Reading an antibody interface with a YHS domain protein

A methionine in a surface loop is the landmark of this site, offering a flexible, greasy side chain near a pair of adjacent cysteines. It belongs to our target, a YHS domain-containing protein from the PVC group, and the binder is an antibody Fv. No experiment stands behind the structures or binding outcomes here; all are predictions.

The target: MKKRLLIGMMMIAATAVFAEPQTTCPVMKGNKVNPKLYVDADGYRIYVCCGGCKKTIKADPKKYIEQMKAEGVELEKAPETKGDNTSAEKE

The starting antibody: VH: EVQLVESGGGLIQPGGSLRLSCAASGFTFSDHAMSWVRQAPGKGLEWVSVIFVDGTADYADSVKGRFTISRDNSKNTLYLQMSSLRAEDTAVYYCARESFDDNHYWGQGTMVTVSS VL: DIQMTQSPFTLSASVGDRVTITCRASQSILNYLNWYQQKPGKAPKLLIYAANKLVSGVPSRFSGSESGTDFTLTISSLQPEDFATYYCQQMWDFPWTFGQGTKVEIK

Numbering runs sequentially along each chain. Antibody residues carry VH or VL, and all others belong to the target.

In the starting model, the methionine, M28, lies against VH F100 and VL W96. VL Y32 meets the cysteines, C49 and C50, while CDR-L3 reaches the helix bearing G51, G52 and K55. CDR-H2 covers V27, K29 and K63. Each mutant is built on the working design, the best so far, and compared with it.

1. Does VH F100->L + VL W92->R weaken or strengthen binding? It weakens it greatly, by prediction. VH F100 packs on M28, N31 and both cysteines, while VL W92 lies against L37 and G51. The mutant has no reliable docked structure, so its contacts are unknown. Putting a charge in place of a broad ring may be costly, but either replacement could contribute.

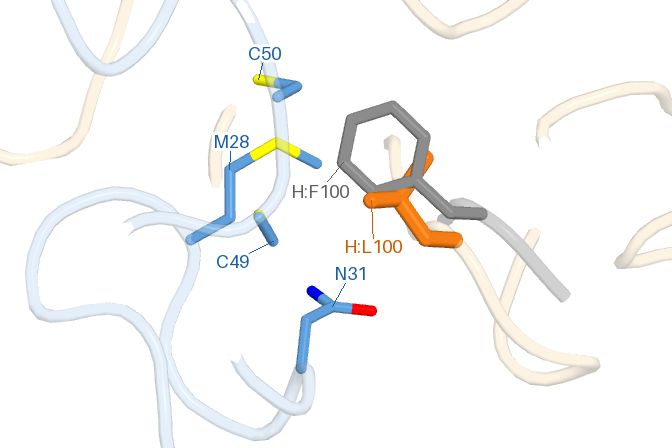
VH F100->L beside target M28, N31, C49 and C50, with the old side chain gray, the new one orange and target residues blue. Throughout, dashed lines are the polar contacts of just the one model drawn; the discussion ignores those that don't recur across predictions.

2. Does VH F100->L + VL W96->F lose or gain affinity? It gains predicted affinity and becomes the working design. The leucine gives up C50 but keeps M28, N31, C49 and the backbone hydrogen bond to N31. The phenylalanine still meets M28. Smaller hydrophobic groups may fit more comfortably here, and the leucine's presence points to VL W92->R as the likelier problem in the first mutant.

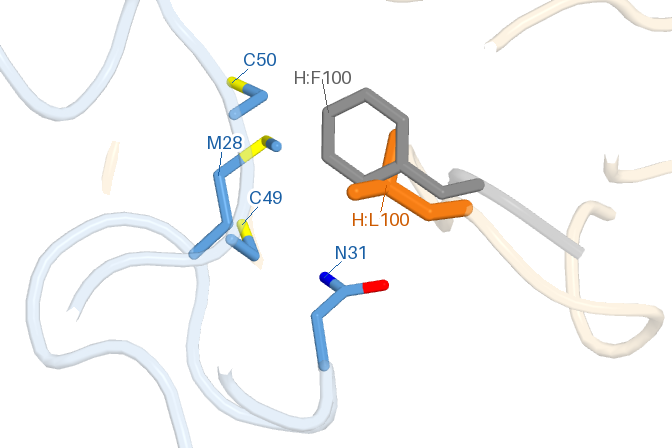
VH F100->L with target M28, N31, C49 and C50.

3. Does VL W92->E + VL F94->Y affect binding? It seems to: predicted binding falls sharply, and no convincing complex forms. In the working design, VL W92 covers L37, C50 and G51, and VL F94 rests on G52. Glycines leave a flat surface that suits rings, and glutamate is probably a poor cover for it, though the added hydroxyl may also matter.

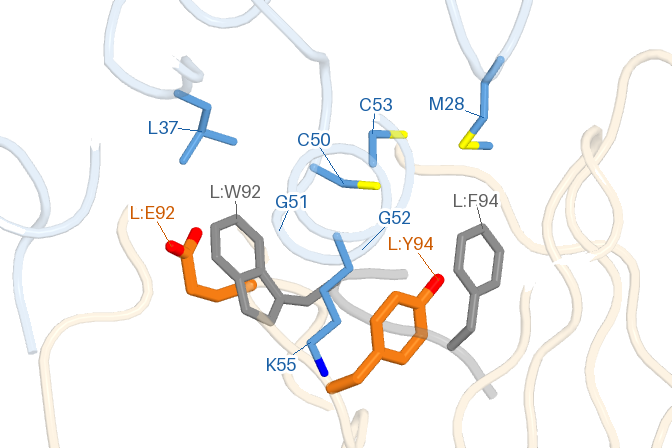
VL W92->E + VL F94->Y near target M28, L37, C50, G51, G52 and K55.

4. Would VL D93->E + VL F96->I bind any differently? Yes, more weakly in the model. Glutamate keeps the salt bridge to K55 but loses the aspartate's packing on G52 and K55. Isoleucine makes no lasting target contact, and VH L100 loses both M28 and its hydrogen bond to N31. Preserving charge and hydrophobicity apparently falls short when the shapes change.

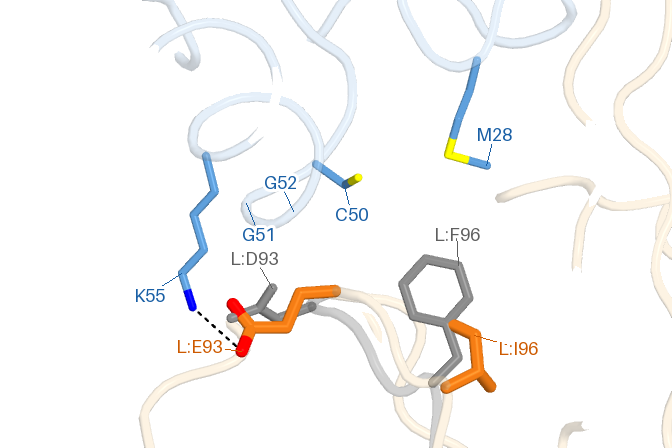
VL D93->E + VL F96->I near target M28, G52 and K55.

5. Is VH L100->D + VL D93->N + VL F94->D beneficial, detrimental or neutral? Strongly detrimental, the prediction says, with no dependable binding pose. Carboxylates replace hydrophobic groups that lie against M28, C49 and G52, and the charge paired with K55 disappears. Burying acids is expensive, which plausibly explains part of the loss.

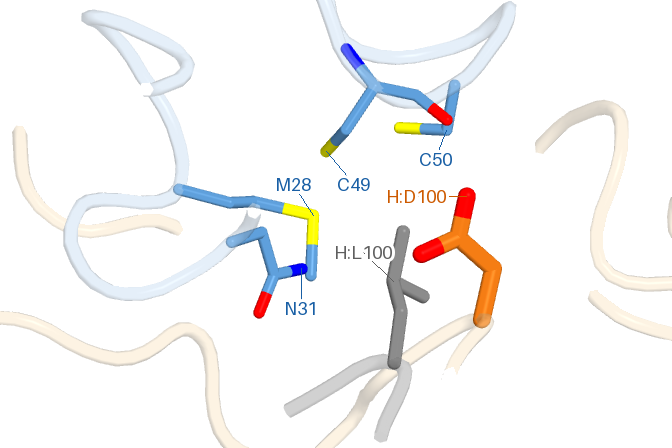
VH L100->D with target M28, N31, C49 and C50.

6. Does VH T56->Q + VL W92->H strengthen or weaken binding? Modelled binding weakens. Glutamine trades a hydrogen bond to K63 for one to Y64. Histidine retains the backbone hydrogen bonds to G51 and G52, but not the tryptophan's packing. VL L30 and VL Y32 pick up L37, while VH L100 loses M28 and VL D93 packs less on K55. The large ring seems to supply something backbone bonds cannot.

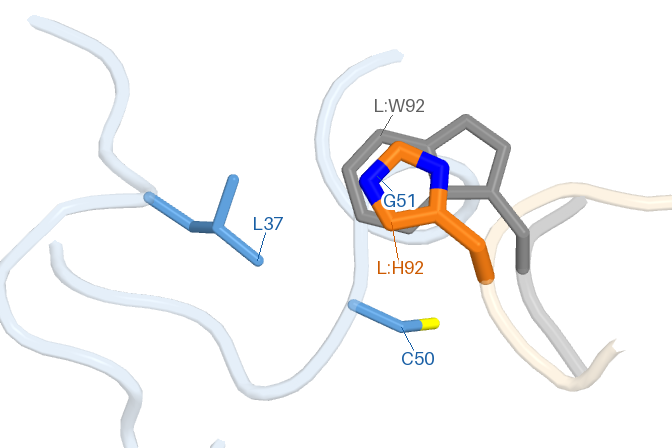
VL W92->H with target L37, C50 and G51.

7. Is affinity gained or lost with VH V53->I + VH T56->N + VL D93->S? It is predicted to be lost. Isoleucine meets K29 just as valine does, but asparagine only brushes K63, without the threonine's hydrogen bond. Serine cannot form the K55 salt bridge, and neighboring VL F94 slips off G52. Losing polar links to these lysines is a likely cost.

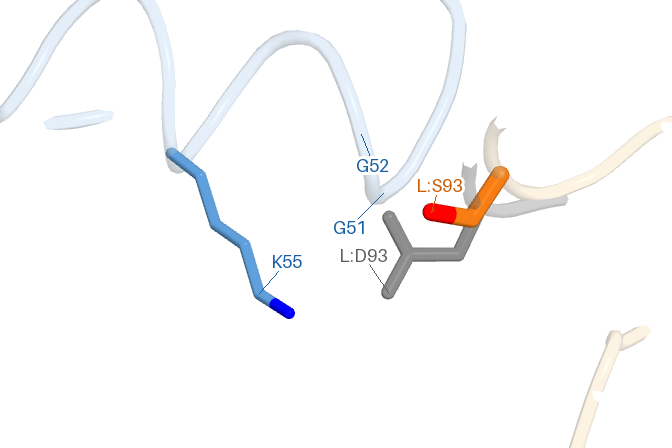
VL D93->S with target G51, G52 and K55.

8. Does VH A33->S + VH D58->N + VH D102->E change how the antibody binds? It appears to: predicted binding improves, and all three replacements carry forward. Serine grazes V27 and M28, where alanine grazes only M28. The other positions have no persistent target contact before or after, so the contacts do not explain this gain.

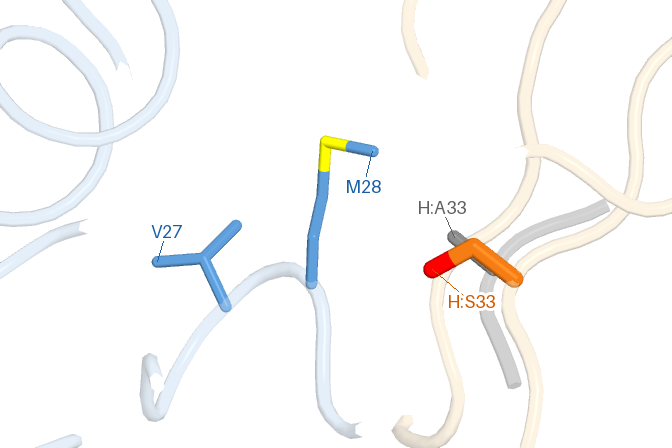
VH A33->S with target V27 and M28.

9. Would VH S33->F + VH L100->V + VL Y32->N shift binding? Yes, it is expected to be much weaker. The new phenylalanine packs on M28 while VH F52 loses it, and valine preserves the leucine's contacts. Asparagine still hydrogen bonds to the C49 backbone, but lacks the tyrosine's bond to N34 and its packing on both cysteines. That loss is a plausible cause, despite new contacts elsewhere with N31, L37 and G52.

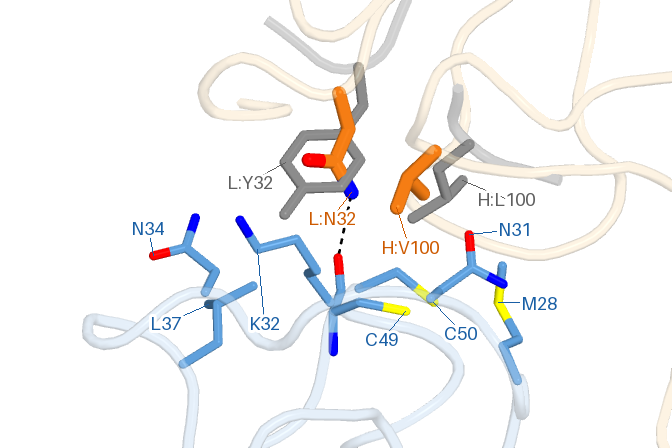
VH L100->V + VL Y32->N near target M28, N31, N34, C49 and C50.

10. Is VH S33->N + VH D54->N helpful, harmful or neutral? Harmful, by prediction. VH N54 exchanges the K63 salt bridge for hydrogen bonds to Y64 and Q67 and packing on Y64. VH N33 settles against M28, but VH F52 and VL F94 both lose that methionine. The new polar contacts, including one from VH S99 to N31, seem not to repay the lost charge pair and ring packing.

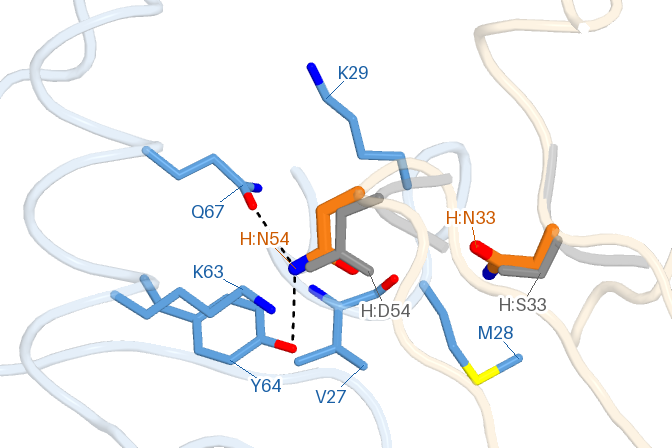
VH D54->N + VH S33->N near target V27, M28, K63, Y64 and Q67.

11. Does VL Y32->M + VL W92->V + VL D93->T weaken or strengthen binding? It weakens predicted binding severely, leaving no trustworthy arrangement of the complex. The rings over the cysteines and L37 go, along with the hydroxyl serving N34 and the acid facing K55. Methionine and valine are hydrophobic too, but probably cannot reproduce those broad, flat faces.

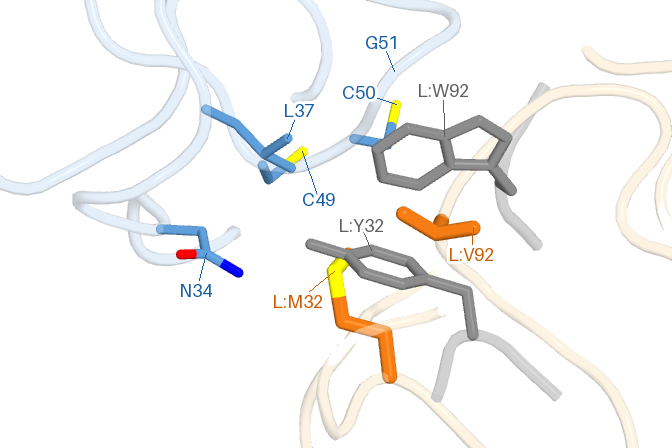
VL W92->V + VL Y32->M near target N34, L37, C49, C50 and G51.

12. Does VH F52->M + VH D54->G + VH T56->L gain or lose affinity? Computed affinity drops. The new methionine holds V27 but not M28, and glycine gives up the K63 salt bridge. Leucine packs on the target's own T56, and VH S99 bonds to N31, yet these additions apparently fail to compensate.

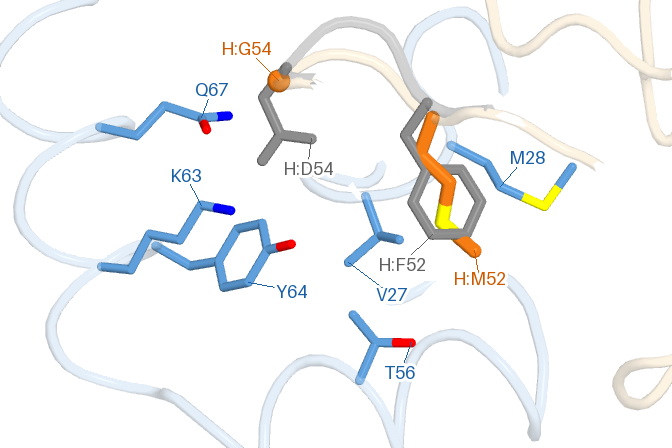
VH F52->M + VH D54->G near target V27, M28, T56 and K63.

13. Does VH D101->A + VL F94->P have any effect on binding? It seems to: predicted binding is far weaker. VH position 101 only skims N31 either way. Proline loses the phenylalanine's packing on M28 and scarcely reaches G52, and it may also constrain CDR-L3. That makes it the likelier cause, and a new hydrogen bond from VH D54 to Y64 brings no rescue.

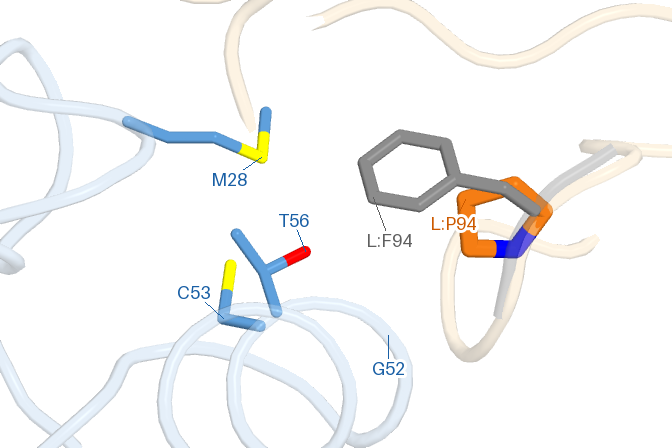
VL F94->P with target M28, G52, C53 and T56.

14. Would VH D31->W + VH L100->F bind differently from the working design? Yes, less strongly, according to the model. Tryptophan replaces a glancing contact with K29 by a backbone hydrogen bond to G30. The restored phenylalanine adds M28 and C50 to the leucine's contacts. The contacts give no reason for the decline, a reminder that touching more need not mean binding better.

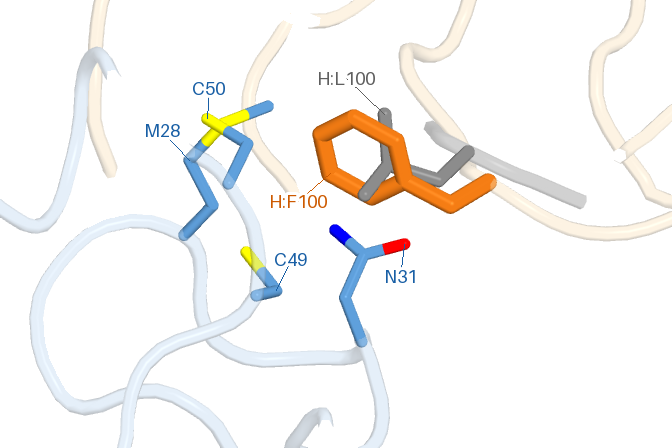
VH L100->F with target M28, N31, C49 and C50.

15. Is VH F52->Y + VH T56->G + VL Y32->V a benefit, a cost or neither? A large predicted cost. The new tyrosine keeps V27 and M28, glycine gives up only faint contacts, and VH S99 gains a bond to N31. Valine, however, hardly reaches C49, losing the cysteine packing and the hydrogen bonds to N34 and C49. Suspicion falls mainly on removing VL Y32.

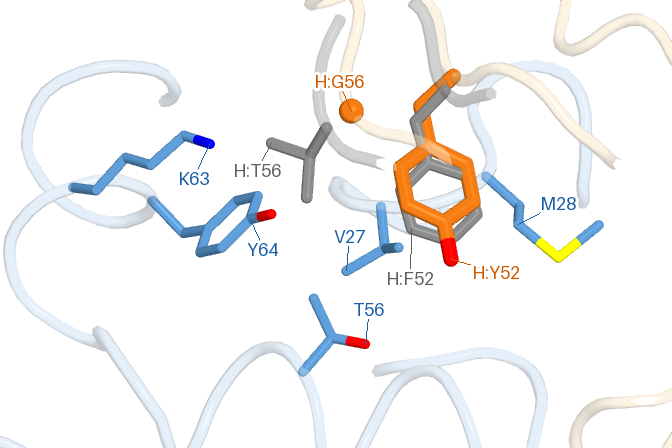
VH F52->Y + VH T56->G near target V27, M28, K63 and Y64.

16. Does VH F52->Y + VL L30->S strengthen or weaken binding? It is predicted to weaken it. VL position 30 stays clear of the target, while the tyrosine keeps V27 but loses M28, even as hydrogen bonds appear elsewhere to Y64 and N31. The same tyrosine reaches M28 in the previous mutant, so its hydroxyl alone is an uncertain explanation.

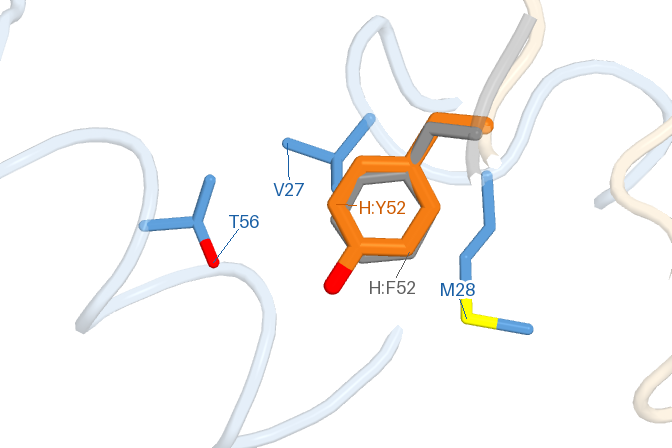
VH F52->Y with target V27, M28 and T56.

17. Does VH V53->A + VH E98->M lose or gain affinity? It gains, by prediction, and both replacements are kept. Alanine gives up the valine's packing on K29, and methionine loses the glutamate's light touch on M28 and N31. Removing a charge near the interface might help, but the contacts do not account for the improvement.

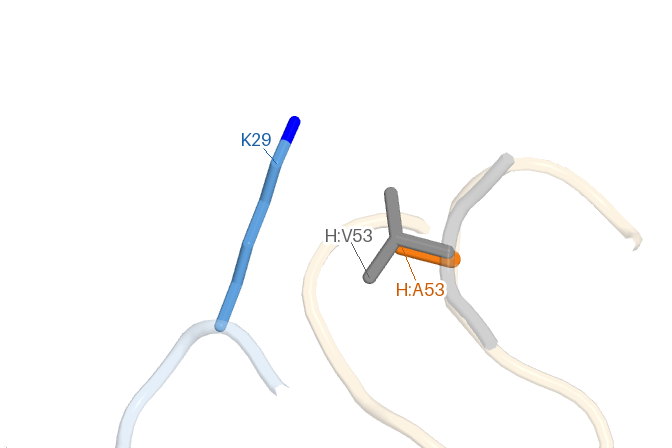
VH V53->A with target K29.

That last mutant is the best design overall, predicted to bind far better than the start, with a confidently modelled interface. It carries VH A33->S + VH V53->A + VH D58->N + VH E98->M + VH F100->L + VH D102->E + VL W96->F.

The final antibody: VH: EVQLVESGGGLIQPGGSLRLSCAASGFTFSDHSMSWVRQAPGKGLEWVSVIFADGTANYADSVKGRFTISRDNSKNTLYLQMSSLRAEDTAVYYCARMSLDENHYWGQGTMVTVSS VL: DIQMTQSPFTLSASVGDRVTITCRASQSILNYLNWYQQKPGKAPKLLIYAANKLVSGVPSRFSGSESGTDFTLTISSLQPEDFATYYCQQMWDFPFTFGQGTKVEIK

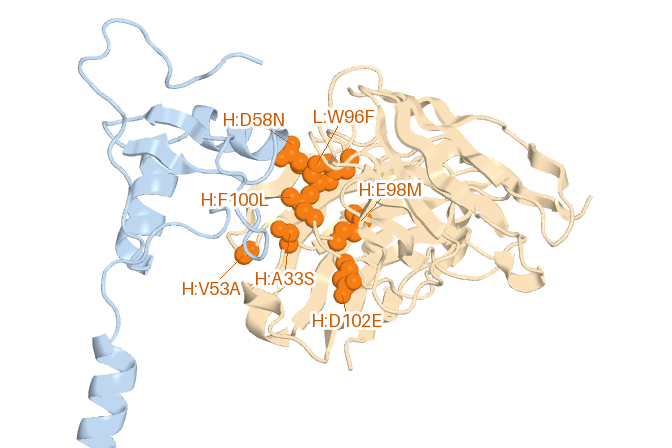
The final complex, with the target pale blue, the antibody pale orange and side chains that differ from the start as orange spheres.

What does this target want? Every mutant combines replacements, so preferences at single positions are inferences. The predictions favor an aromatic core: VL Y32 over the cysteines, hydrogen bonding to N34 and C49, and VL W92 across L37, C50 and G51, its backbone bonded to G51 and G52. Around M28 they favor phenylalanines at VH 52, VL 94 and VL 96, with a medium-sized hydrophobic residue, VH L100, against N31 and C49. At the edges they favor short acids facing lysines, VL D93 for K55 and VH D54 for K63, supported by the hydroxyl of VH T56. Packing on K29 appears dispensable.

The predictions argue against shrinking the rings at VL 32, 92 and 94, putting charges on the hydrophobic patch, neutralizing either aspartate, or adding bulk merely to make more contacts.